# Side-chain changes in a minibinder against elongation factor 1-beta

The target is elongation factor 1-beta from Methanosarcina acetivorans.

Target sequence: MGDVAAKIKIMPESIETDLAELKEKIKAVIPAKADLHGDIVEEPIAFGLKALIVTLIVNDEEGGTEPAEEAFAKVSGVENVQVLEAYRI

Starting binder sequence: SRERRLDRLIERARREGDPATAEALEALKREPVERPEDFPSFVRQLRPSSEGWGEIIRVIRAGYSPRERRRFDREVVELALRQ

Modelled complex:
Amino acid sequence: MGDVAAKIKIMPESIETDLAELKEKIKAVIPAKADLHGDIVEEPIAFGLKALIVTLIVNDEEGGTEPAEEAFAKVSGVENVQVLEAYRI
Amino acid sequence: SRERRLDRLIERARREGDPATAEALEALKREPVERPEDFPSFVRQLRPSSEGWGEIIRVIRAGYSPRERRRFDREVVELALRQ
């Protein structure tokens, strides 16, 4: 299996963004071909902002992380989506 | 009031051993961040704790109109992304 584990960082629009609600929105749009690995983690960034770290198992032959990146970027409350790292597993 | 809130936050920061955050709140009391675009200049001169930043940001944001808050949120996120 050519599966890849990828960590994706999601930056909220503001310090006031409800992160629990944002987590649920993100889970709801995970592509059918991707699997959520573990919990979505909150990571402090700066100025009291926290990012969400999403770990997904995806398949390189089915677009890798791109479908997830596109879906996450459209979620209300998301300012930025960045793939931090990816490992073949 | 804003000034009473700042006084309480300053005293709490000192009681908890966070003088850097207390100094930042004192500066904010003397020189409010009048416009969202002034925030980067404010940030350059101060080093509050990570925990202190959240309170500072919320105090600044509370003084803005809805339009100013949207601009402020973008300034904060842009600066955070450069960290």

All structures and outcomes described here are computed predictions, not measurements, and real binding may differ.

## Around target residues Ser14 to Glu16

In the presence of G54H, a change in binder helix 4, predicted binding appears diminished relative to the starting design. Gly54 only grazes the target's Ile15, Phe47 and Gly48, whereas histidine rests against Ile15. Binder Phe39 also gains contact with target Phe47, and binder Val77 trades target Glu13 for Met11. The added packing brings no net benefit, perhaps because a ring is hard to accommodate where glycine lets the helix approach closely.

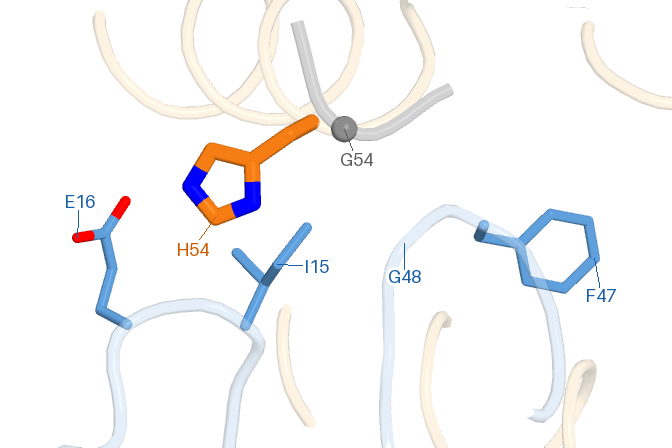
G54H, with the old side chain in gray, the new one in orange, and target residues Ile15, Glu16, Phe47 and Gly48 in blue. Each close-up shows one of several predicted models, with close polar atoms joined by dashes; the text counts only contacts that most of the models share.

Variant D73Q, in helix 5, behaves in the prediction as a severely compromised binder. Asp73 lies against the target's Ser14, but with glutamine the binder can no longer be placed reliably. The shorter side chain or its negative charge may be what suits this small, polar neighbor.

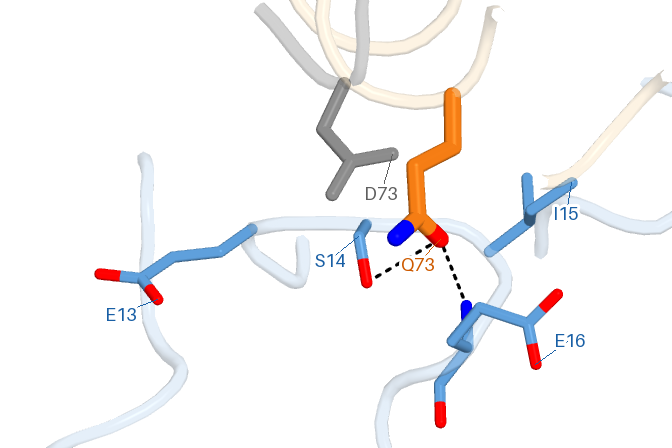
D73Q beside target residues Glu13, Ser14, Ile15 and Glu16.

Grafting R58Q onto the working design, still the starting sequence, loosens its predicted grip on the target. From helix 4, Arg58 leans on the target's Ile15 and forms a salt bridge with Glu16. Glutamine offers that glutamate a hydrogen bond instead, while binder Arg61 picks up contact with target Ile15. A neutral donor is probably only a partial substitute for the charge pair.

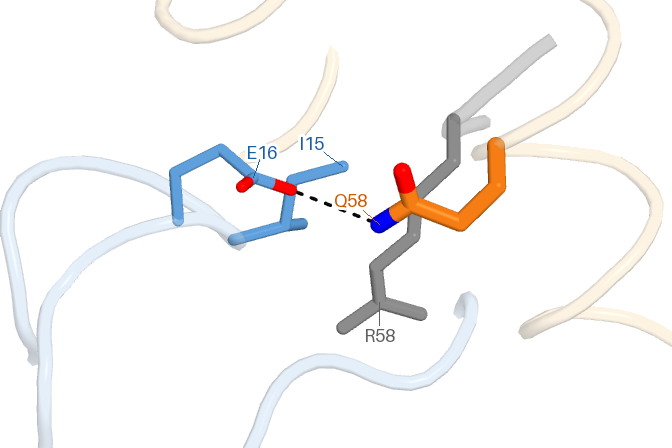
R58Q beside target residues Ile15 and Glu16.

Against the target, the candidate combining W53Y, G54L, I57M and R61H is predicted to perform far worse than the working design. All four changes lie in helix 4, where Trp53 originally meets target Phe47, Ile57 spans target Ile15 and Phe47, and Arg61 rests on target Glu16. The candidate reshapes this hydrophobic surface, adds bulk at Gly54 and largely removes a positive charge. No dependable complex emerges, and the loss cannot be assigned to any one change.

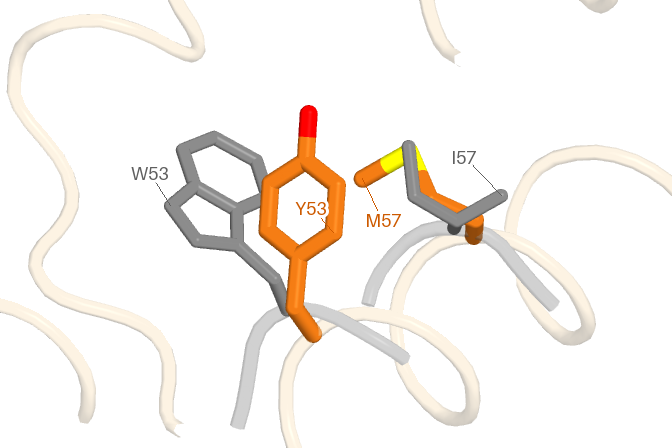
I57M and W53Y, with the previous binder superimposed on the new pose.

With R58F, the modelled binder appears to bind the target much less tightly. Arginine's contacts with target Ile15 and Glu16 give way to an arrangement too uncertain to interpret. Phenylalanine could in principle cover an isoleucine, but it offers a glutamate neither a charge nor a conventional hydrogen bond, which may explain why it costs more than glutamine does.

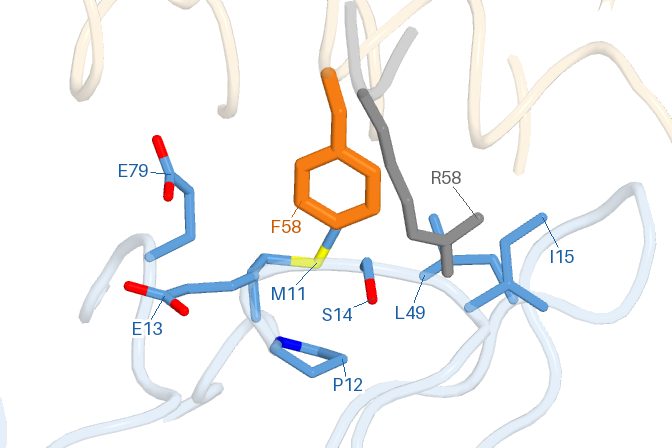
R58F, with the previous binder superimposed on the new pose and target residues including Glu13, Ser14 and Ile15.

## A binder loop away from the contact surface

The V33I variant of the binder gains predicted affinity. Position 33 lies in a loop, and neither valine nor isoleucine makes lasting contact with the target, so the contacts do not explain the gain. An effect of the extra methylene group on the binder's own packing is conceivable. V33I enters the working design.

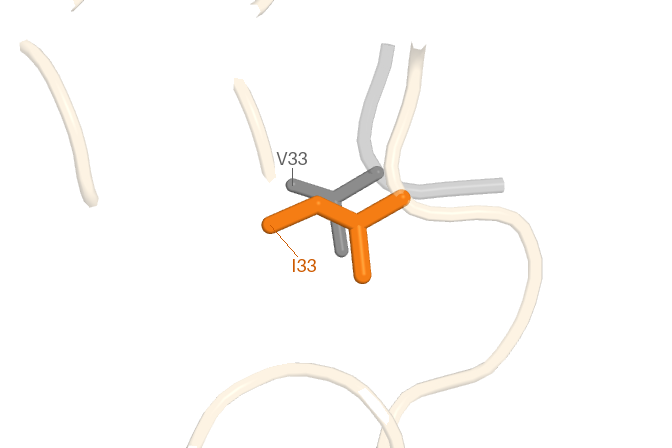
A close view of V33I in the binder.

## The target's strands and the Phe47 loop

In the presence of L81R, binding to the target appears diminished in the prediction. Leu81, in helix 5, sits against the target's strand residues Met11 and Asn80. Arginine only skims them, and binder Val77 loses its contact with target Glu79. A compact hydrophobic side chain seems to suit the methionine better than a long, charged one, and Leu81 stays.

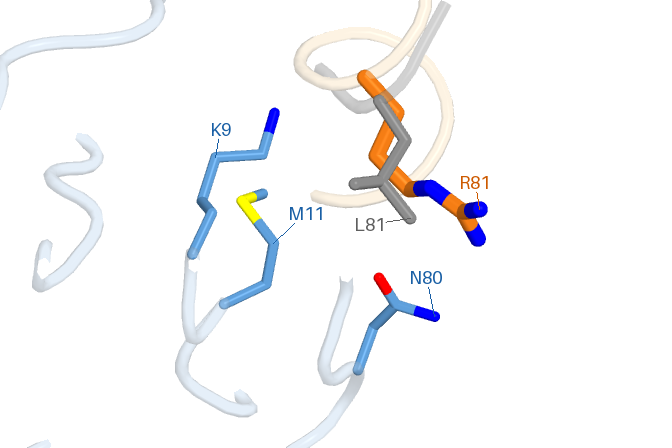
L81R beside target residues Lys9, Met11 and Asn80.

Variant V76L is expected to behave as a binder roughly equivalent to the working design. Either side chain at this helix 5 position contacts the target's Phe47 and Leu49. Elsewhere, binder Arg58 gains a hydrogen bond to the backbone of target Ile15, and binder Arg74 reaches target Glu79. Binder Val43 and Val77, however, lose target Phe47 and Leu49, respectively. These shifts may offset one another, and the change is not carried forward.

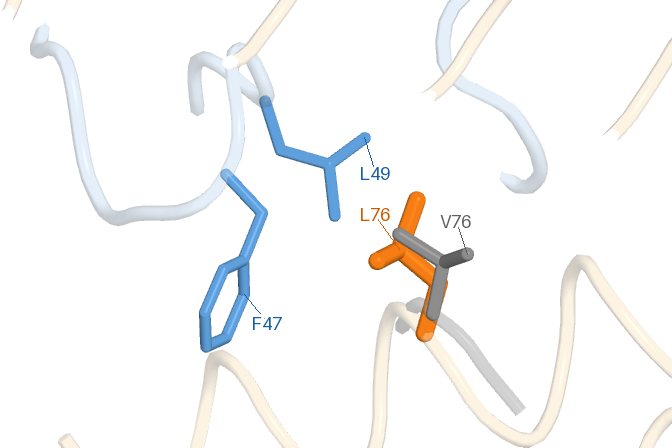
V76L beside target residues Phe47 and Leu49.

Grafting V43S onto the working design improves its computed grip on the target. Val43, in helix 3, presses against target Phe47, which the smaller serine only brushes. Binder Val76 and Ala80 also lose contact with that ring, while binder Arg58 gains a hydrogen bond to the backbone of target Ile15. Less hydrophobic packing would ordinarily be a cost, so the smaller residue may let the binder seat more favorably. The hydrogen bond is an incomplete explanation, since it also appears with V76L without a net gain. V43S joins V33I in the working design.

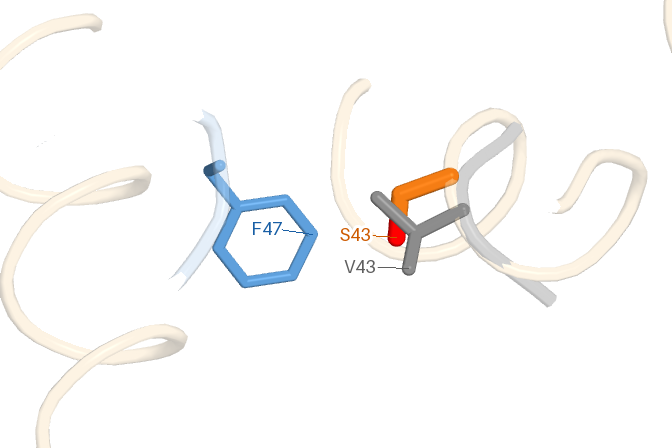
V43S beside target residue Phe47.

Against the target, the I57T variant is predicted to perform about on par with the working design. Ile57, in helix 4, lies against target Ile15 and Phe47. Threonine, also branched but bearing a hydroxyl, keeps the first contact and hydrogen-bonds to the backbone of Phe47. Binder Ser43 and Arg61 gain packing against target Phe47 and Ile15, respectively, and binder Asp73 forms a hydrogen bond with target Ser14. In return, binder Arg58 loses its packing against target Ile15 and Glu16. The exchange seems roughly even, and Ile57 is retained.

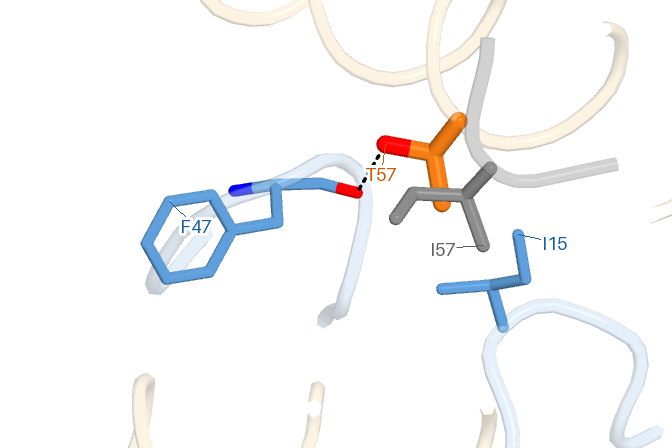
I57T beside target residues Ile15 and Phe47.

With Q83I, the binder is expected to bind the target less tightly. In the working design, the C-terminal Gln83 lies across target Ala46 and Phe47, which isoleucine scarcely reaches. Binder Phe39 also loses target Phe47, although binder Val76 regains it and binder Val77 picks up target Glu13. Glutamine's length and flexibility may matter more here than hydrophobicity, and it is kept.

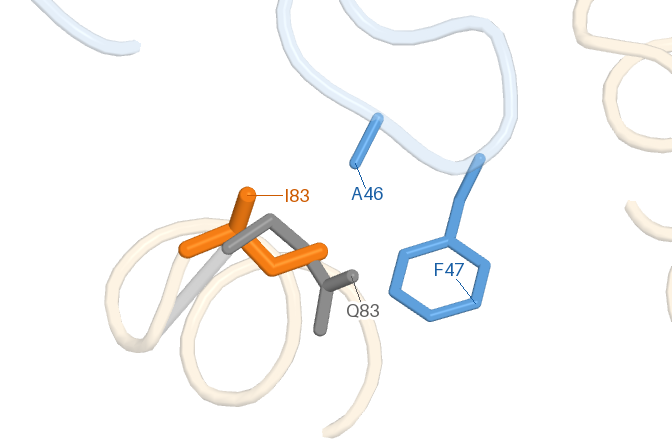
Q83I beside target residues Ala46 and Phe47.

## Target Glu16 and the margins of the interface

The R58V variant of the binder loses a great deal of predicted affinity. By this stage Arg58 lies along target Ile15 and Glu16, hydrogen-bonds to the backbone of the former and forms a salt bridge with the latter. A short, nonpolar valine side chain can supply neither polar interaction, and the candidate finds no trustworthy binding position. Together with the glutamine and phenylalanine variants, this suggests that the site favors reach, hydrogen bonding and positive charge.

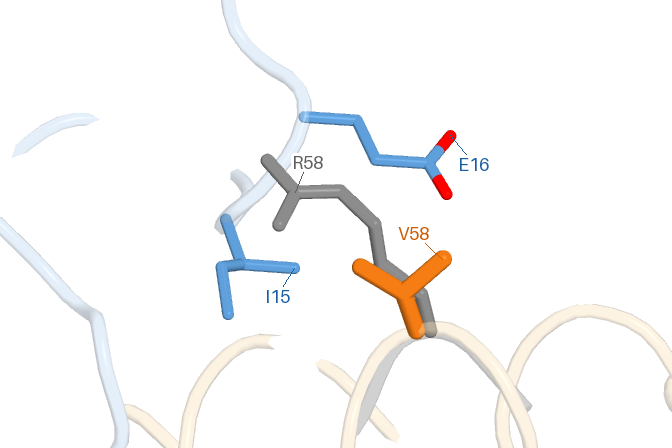
R58V beside target residues Ile15 and Glu16.

In the presence of S50D, G54A, P66G and E75I together, predicted binding appears enhanced. In helix 4, Ser50 grazes target Gly48, and aspartate extends this faint contact to Pro44. Ala54, like the glycine before it, only brushes target Ile15, Phe47 and Gly48. Binder positions 66, in a loop, and 75, in helix 5, have no consistent target contact before or after. Meanwhile, binder Ser43 settles against target Phe47, and binder Arg58 loses its hydrogen bond to the backbone of target Ile15. These small shifts do not clearly explain the gain, and no single change can be credited. All four are carried forward.

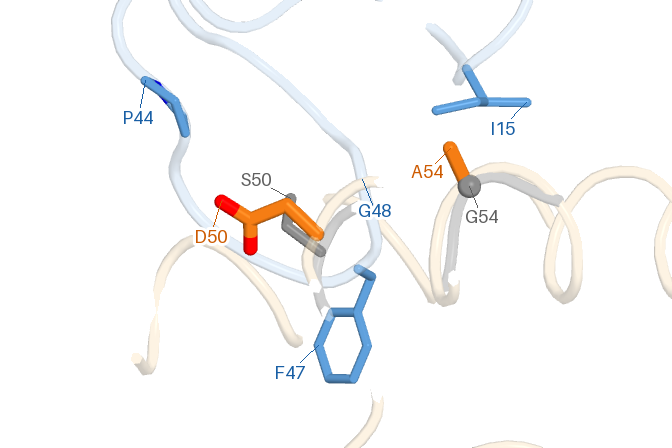
G54A and S50D beside target residues Ile15, Pro44, Phe47 and Gly48.

Variant R69V is computed to be a severely compromised binder. Arg69, in helix 5, has no stable contact with the target, yet with valine the placement of the whole binder becomes uncertain. The contacts give no reason for this. Arginine may support the binder's fold or complement the acidic target from a distance, and valine is also less suited to a helix. Arg69 is retained.

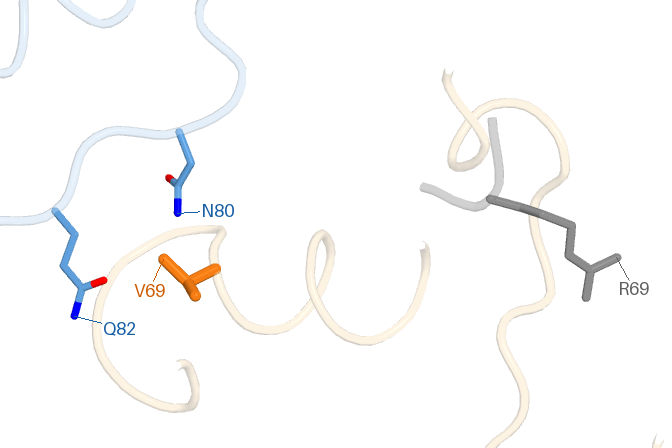
R69V, with the previous binder superimposed on the new pose and target residues Asn80 and Gln82.

## The interface as a whole

The best design carries V33I, V43S, S50D, G54A, P66G and E75I. It is predicted to bind far better than the starting design, and its interface is modelled with confidence.

Final binder sequence: SRERRLDRLIERARREGDPATAEALEALKREPIERPEDFPSFSRQLRPSDEGWAEIIRVIRAGYSGRERRRFDRIVVELALRQ

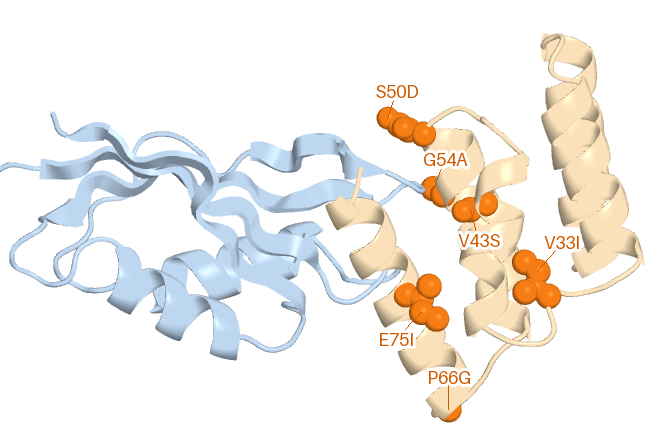
The final complex, with the target in pale blue, the binder in pale orange and the side chains that differ from the start as orange spheres.

The predictions favor a binder that surrounds the target's Phe47 with mostly aromatic and aliphatic side chains: Phe39, Trp53, Ile57, Val76 and Leu79, completed by a small Ser43 and a flexible Gln83. Threonine at 57 and leucine at 76 are each tolerated without clear benefit. Binder Val77 and Leu81 extend the hydrophobic surface over the target's Met11 and neighboring strand residues. Along the target's Ser14 to Glu16 loop, the favored partners are charged, with binder Arg58 pairing with Glu16, Arg61 alongside it, and Asp73 against the serine.

The predictions disfavor replacing binder Arg58, especially with a nonpolar residue, as well as histidine at 54, valine at 69, glutamine at 73, arginine at 81 and isoleucine at 83. They favor preserving the main contacts, keeping position 54 small, and seeking gains through a smaller side chain at 43 or through positions that touch the target little or not at all.